Target: a type I restriction modification DNA specificity domain-containing protein from Bacteroides, possibly a single domain of it.

Target sequence: MSKLKELIQKHCPNGVKYKKLGDFCEIKTGKGITKSDATLGGTYPIISGGQSPMGYYHTFNREANTVTISRVGAYAGFVNYIKELFYLNDKCFSVIPTSEKVSTLFLFYVLKNMESKIKELQSEGGVPTINTTKVSNIEIPLPPFEIQEEVVRILEHFTKLQTELQTELQTRKEQYEYYRNELLSFQKITEE

Starting minibinder sequence: LSEDFIRAMLKVLLRMIENPPEFSPEKARKEFEKIMEEMGGDYDREEVEEMVEEFLEFLEEDEE

A model of the two together, with the target as the first chain:
Amino acid sequence: MSKLKELIQKHCPNGVKYKKLGDFCEIKTGKGITKSDATLGGTYPIISGGQSPMGYYHTFNREANTVTISRVGAYAGFVNYIKELFYLNDKCFSVIPTSEKVSTLFLFYVLKNMESKIKELQSEGGVPTINTTKVSNIEIPLPPFEIQEEVVRILEHFTKLQTELQTELQTRKEQYEYYRNELLSFQKITEE
Amino acid sequence: LSEDFIRAMLKVLLRMIENPPEFSPEKARKEFEKIMEEMGGDYDREEVEEMVEEFLEFLEEDEE
């Protein structure tokens, strides 16, 4: 019996409860940045409504390893995980567990999996926007902490395996192109 | 492609947690196949199927 099956049998043999995000997470927008404050240079990414950092800033207002959900713009509902200290602006939510019994990575994976449903929470018309109340009412499955950690371990293992396979394939493609180009160069020399 | 594979894995894991007595490798394999079809079919089927089998064997592996 796998470790996950053993944990399920021990801790939740009859299933898992769904809980509202707002009942166990702090959901807050960041702070706006003025033009005078938006200076190039600095080490902390500015996380906004887009899928990539808006730029870099001289200070931070959020700790590393934080889940975010874009609030305003074309990518409203985009779920991200920020591994470094960062500055969150007012176009994005941070979603931070208030209990040590909630794995932040588990939260990220579950929210990322339902990203299309989260994007449907955006307002219709005008600039897409998601309000805090709708984010607070998102329901997710929240098993015991030990199960959350095992799920994360399994997902991270296979993510690493997949990354290693993609890197190997890319290396083999580059080797193939190198040797192919060598052969073509040798042929040109001999075809005088 | 990797996001769809992770999504499928999470759905299988959540089903094991939500309905433990009803979980089976056959149902998990069918769920993977359905998700793979939704991805549009522009992937190496043999490669993806090998990763699916490794994942399913991992879930069924006894203590060793």

All structures and outcomes here were computed by prediction, and none was measured in an assay.

## Step 1: I17L

Binder I17, in helix 1, rested against target I8, V16 and I147. After I17L, the predicted affinity for the target was about the same, and the starting design remained the template.

Leucine kept all three partners, reached target P143 and made a backbone hydrogen bond with target V16. This hydrophobic patch apparently accepted either of two similarly sized aliphatic side chains.

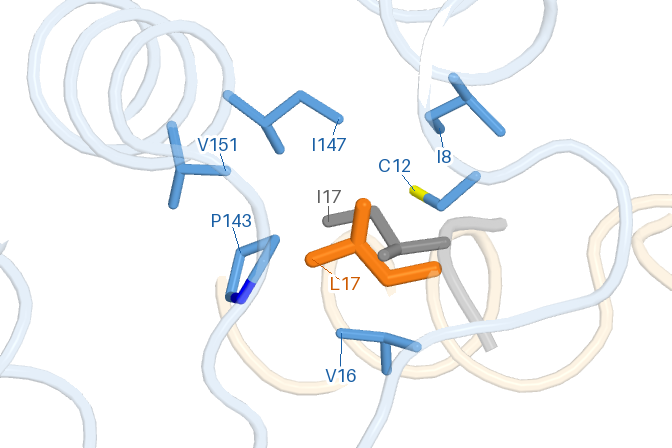
I17L beside target I8, V16, P143 and I147, with the old side chain in gray, the new one in orange and target residues in blue. Throughout, dashed lines are the polar contacts of just the one model drawn; only those that persist from model to model count as bonds in the text.

## Step 2: L13W and E61Q

Binder L13, in helix 1, packed against target I154 and L155, while E61, in the binder's tail, shared a backbone hydrogen bond with target S2. With L13W and E61Q introduced, predicted affinity fell sharply, and both were dropped.

The variant could not be placed reliably on the target. Tryptophan may have been too bulky for the space leucine filled, but this step could not separate the two substitutions.

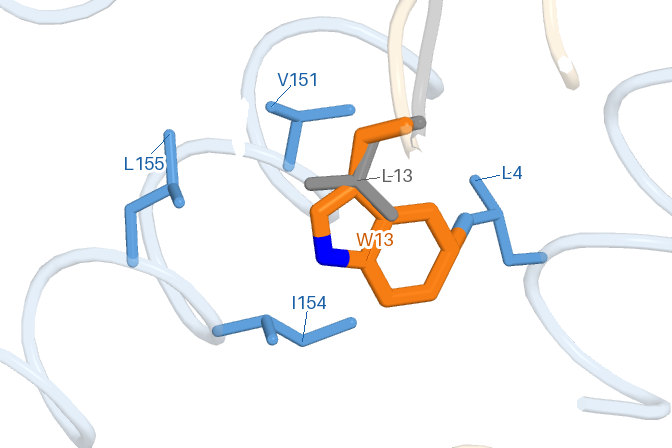
L13W with target L4, V151, I154 and L155.

## Step 3: E61H

Binder E61 touched the target through its backbone bond to S2. Note on E61H: predicted binding stayed roughly put, and the template was unchanged.

Histidine made no lasting contact, so neither that bond nor the glutamate's charge seemed important. This tolerance made L13W the likelier cause of the fall in step 2.

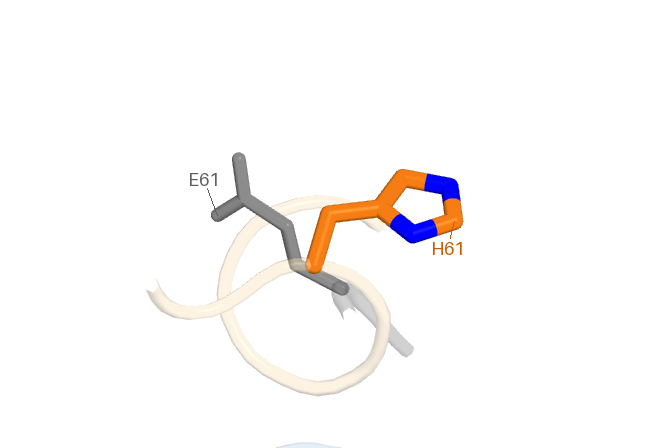
E61H, with no target residue close enough to be drawn.

## Step 4: M16L and E33Y

Binder M16, in helix 1, lay against target L4 and K5, and E33, in helix 2, had no persistent target contact. The modelled interaction between the target and the M16L/E33Y variant benefited, and this variant became the template.

L16 kept only target L4, and Y33 stayed off the interface. Elsewhere, binder L1 and S2 gained backbone hydrogen bonds to target Q162, and binder I6 met target F158. Binder M51 lost target Q162, and binder E60 lost its salt bridge with target K5. Helix 1 may have settled more favorably, though neither substitution could be credited alone.

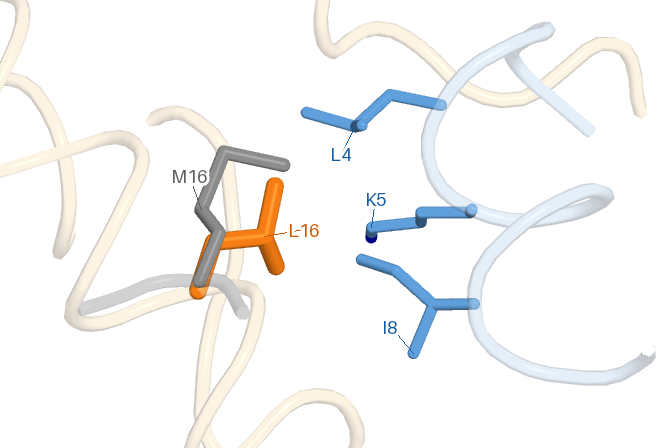
M16L with target L4, K5 and I8.

## Step 5: E63N

Binder E63, in the tail, had no stable target contact in the template. I'd call E63N a predicted winner for binding the target, and it was carried forward.

Asparagine packed against target K3. Binder F23 gained target K5, while binder R7 lost target N113. E63 had sat near target E6 in the starting design, so removing a negative charge may have eased some repulsion.

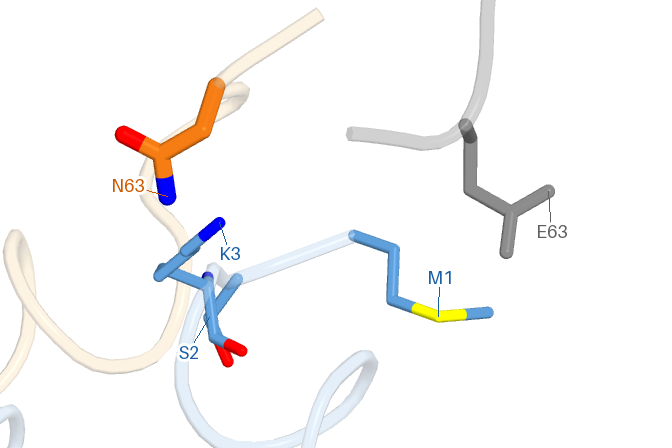
E63N with target M1, S2 and K3, the old binder laid onto the new pose.

## Step 6: F58I and E64M

Binder F58, in helix 3, spanned target R153, I154, H157 and F158, while the terminal E64 made no regular contact. After F58I and E64M, the computed affinity was about the same, and neither was kept.

I58 retained only target I154 and F158, M64 stayed off the target, and binder L16 picked up target L4. Those two hydrophobic partners of I58 may have sufficed, or E64M may have offset a loss.

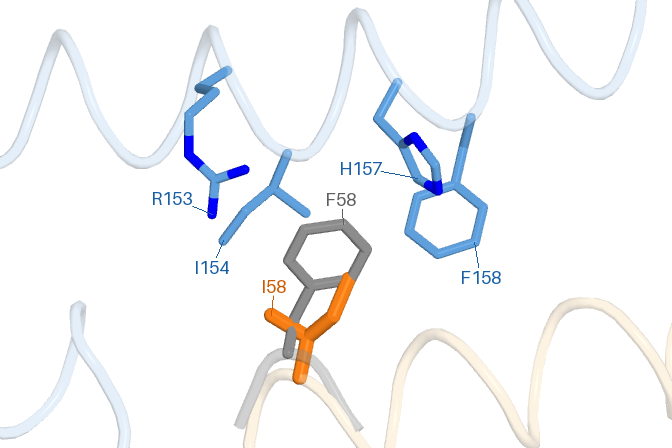
F58I with target R153, I154, H157 and F158.

## Step 7: I17Y

Binder I17 sat among target I8, V16 and I147. With I17Y introduced, the predicted affinity of the binder fell steeply, and the template stood.

Tyrosine kept those partners and added target C12 and P143, but binder E18 lost its packing on target Y18, and binder E54 its packing on target H157. A patch that took leucine probably could not take a large ring with a polar hydroxyl without disturbing the fit.

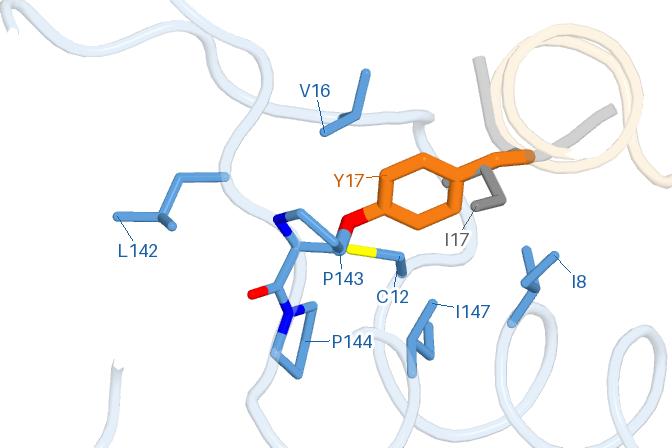
I17Y with target I8, C12, V16, P143 and I147.

## Step 8: F58H

The ring of binder F58 covered target R153, I154, H157 and F158. Note on F58H: predicted binding went down, so phenylalanine stayed.

Histidine touched only target F158. Being smaller and more polar, it was probably a poorer cover for this surface, notably target I154, which isoleucine had still reached.

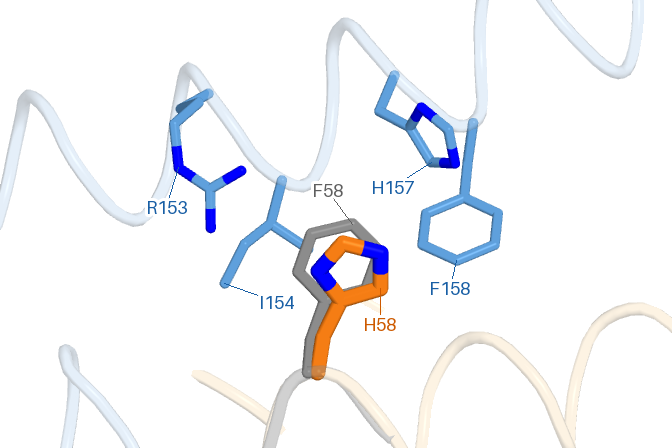
F58H with target R153, I154, H157 and F158.

## Step 9: E54F

Binder E54, in helix 3, hydrogen-bonded to target H157 and lay against both H157 and F158. The computed interaction between the target and the E54F variant suffered, and the substitution was discarded.

Phenylalanine kept only target F158. Binder L16 gained target K5 and I8, and binder E60 regained its salt bridge with target K5, without making up the difference. A bulky nonpolar ring may have been ill suited to this spot beside a polar histidine.

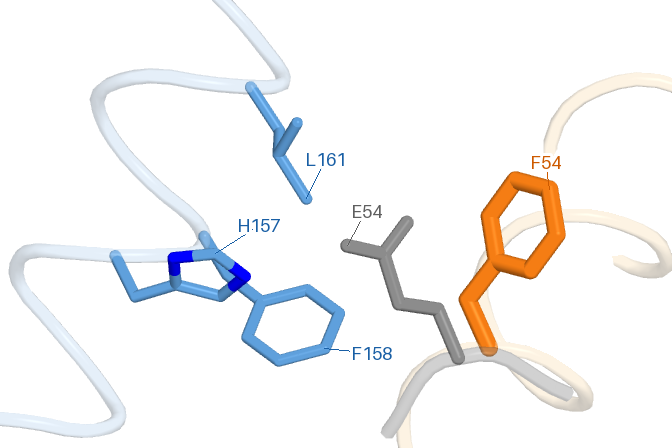
E54F with target H157, F158 and L161.

## Step 10: P20K

Binder P20, in the loop after helix 1, leaned on target I8. I'd call P20K a predicted loser for binding the target, and it was not adopted.

Lysine found no steady partner, and binder F23 lost target K5, although binder L16 gained target L4. Proline's rigid ring probably both supplied nonpolar contact and held the loop in shape.

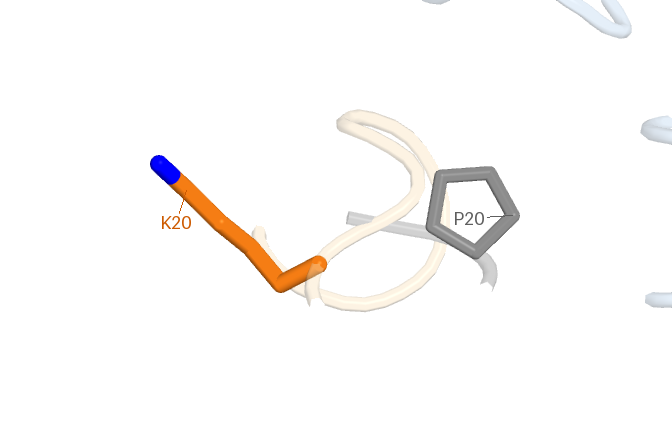
P20K, the old binder laid onto the new pose, with no target residue close enough to be drawn.

## Step 11: E18F

Binder E18, at the end of helix 1, touched target V16 and Y18 and hydrogen-bonded to Y18. After E18F, the predicted affinity was much lower, and the template was retained.

Phenylalanine kept both neighbors and added target P141, but could not form the hydrogen bond. Amid other shifts, binder F23 lost target K5 and binder F58 lost target R153. The polar link to tyrosine likely mattered more than extra packing.

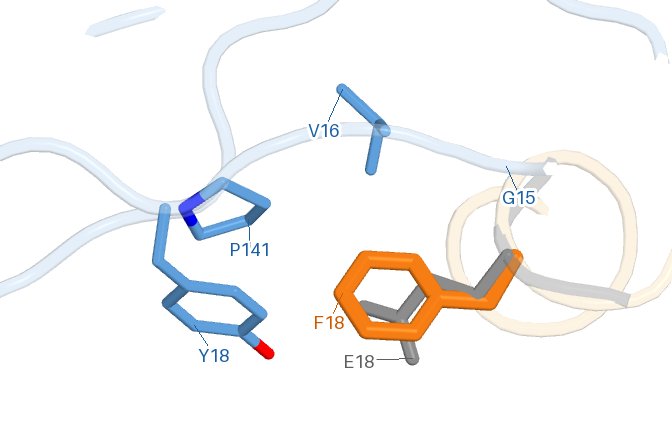
E18F with target G15, V16, Y18 and P141.

## Step 12: F58Y

Binder F58 again started against target R153, I154, H157 and F158. With F58Y introduced, modelled affinity fell, and the substitution was set aside.

Tyrosine lost target R153, kept the other partners and made a hydrogen bond to target S2 involving the backbone. Binder L16 gained target L4 and I8. The contacts did not clearly explain the fall, though burying the added hydroxyl may have been costly.

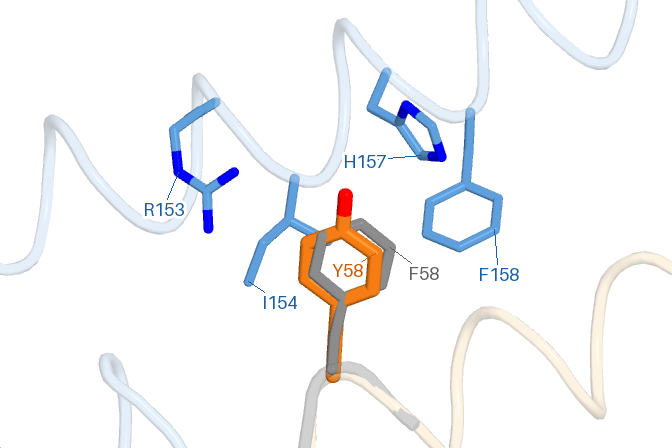
F58Y with target R153, I154, H157 and F158.

## Step 13: E49R

Binder E49, in helix 3, had no sustained contact with the target. Note on E49R: predicted binding went up, and the variant became the template.

Arginine made no such contact either. Binder P20 gained target G15, binder F23 gained a backbone hydrogen bond to target K5, and binder L59 traded its bond to target S2 for packing on target L4. The effect was presumably indirect, perhaps through charge reversal on an acidic binder. Binder E54 lost target H157 altogether, so that hydrogen bond was evidently dispensable and may not have explained step 9.

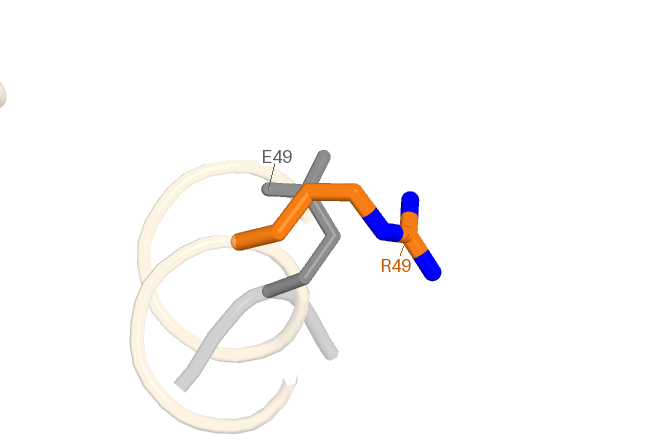
E49R, with no target residue close enough to be drawn.

## Step 14: F58L

In the updated template, binder F58 still contacted target R153, I154, H157 and F158. The predicted interaction between the target and the F58L variant suffered, and F58 was kept.

Leucine packed only on target F158 and made a backbone hydrogen bond to target S2. Despite some gains along helix 1, binder P20 lost target I8, P13 and G15. Like histidine, leucine missed target I154, suggesting that shape mattered as well as hydrophobicity.

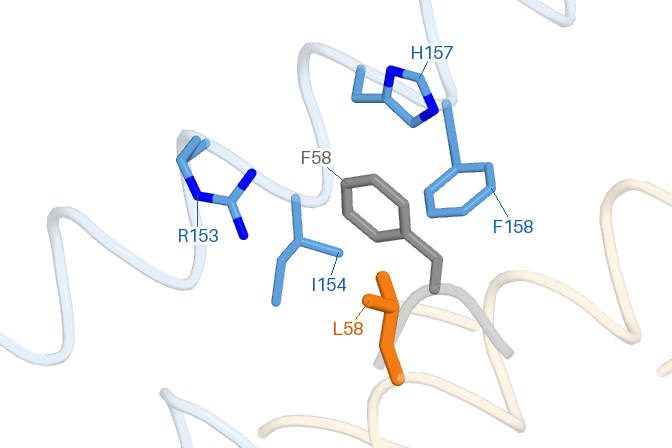
F58L with target R153, I154, H157 and F158.

## Step 15: L13Y

Binder L13 nestled against target I154 and L155. With L13Y introduced, predicted affinity dropped drastically, and the template stayed as it was.

No trustworthy binding pose emerged. This echoed step 2 without a second substitution, supporting the inference that the site lacked room for a large aromatic ring.

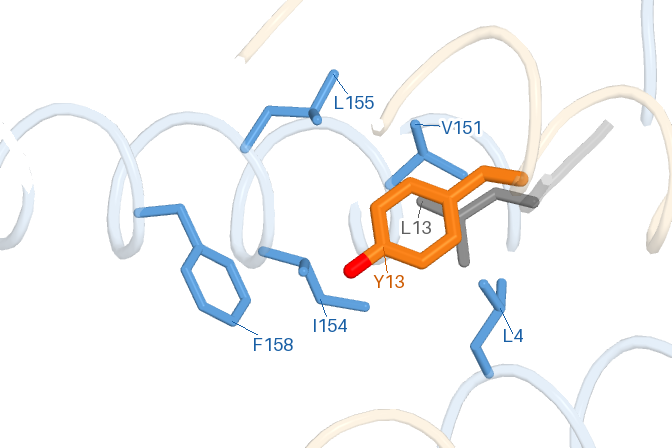
L13Y with target L4, V151, I154, L155 and F158.

## Final design and target preferences

The best design came from step 13 and carried M16L, E33Y, E49R and E63N. Its predicted binding was far better than that of the starting design, and its interface was modelled with confidence.

Final sequence: LSEDFIRAMLKVLLRLIENPPEFSPEKARKEFYKIMEEMGGDYDREEVREMVEEFLEFLEEDNE

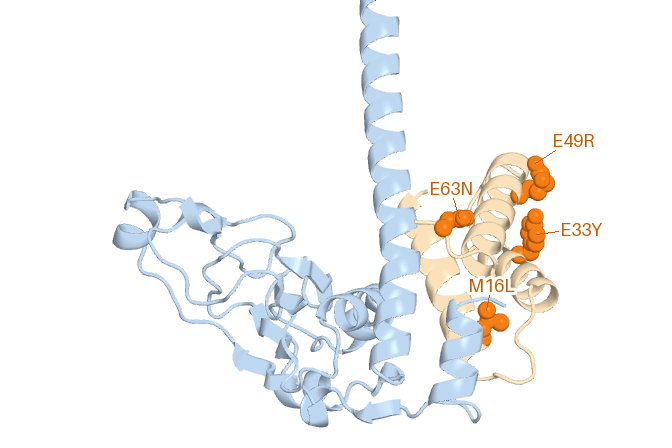
The final complex, with the target in pale blue, the binder in pale orange and side chains that differ from the start as orange spheres.

The predictions favored a closely fitting hydrophobic face on helix 1: leucine at binder position 13 against target I154 and L155, and isoleucine or leucine at 17 against target I8, V16 and I147. Binder I6, M9, L10 and L14 extended this face over target Y109, V110, P141 and F158, but were never varied. At its edge, the predictions favored glutamate at binder position 18, bonded to target Y18, and proline at 20, with nearby binder F23 against target L4, K5 and I8.

On helix 3, binder M51, F55 and F58 gathered around target F158. Phenylalanine was favored at 58 over histidine, tyrosine or leucine, and isoleucine matched it only in a trial that included E64M.

The predictions argued against large aromatics at binder positions 13, 17, 18 and 54, and against lysine at 20, even where contacts were added. Every predicted gain involved replacing a glutamate with no steady target contact, though similar changes at binder positions 61 and 64 brought no evident benefit.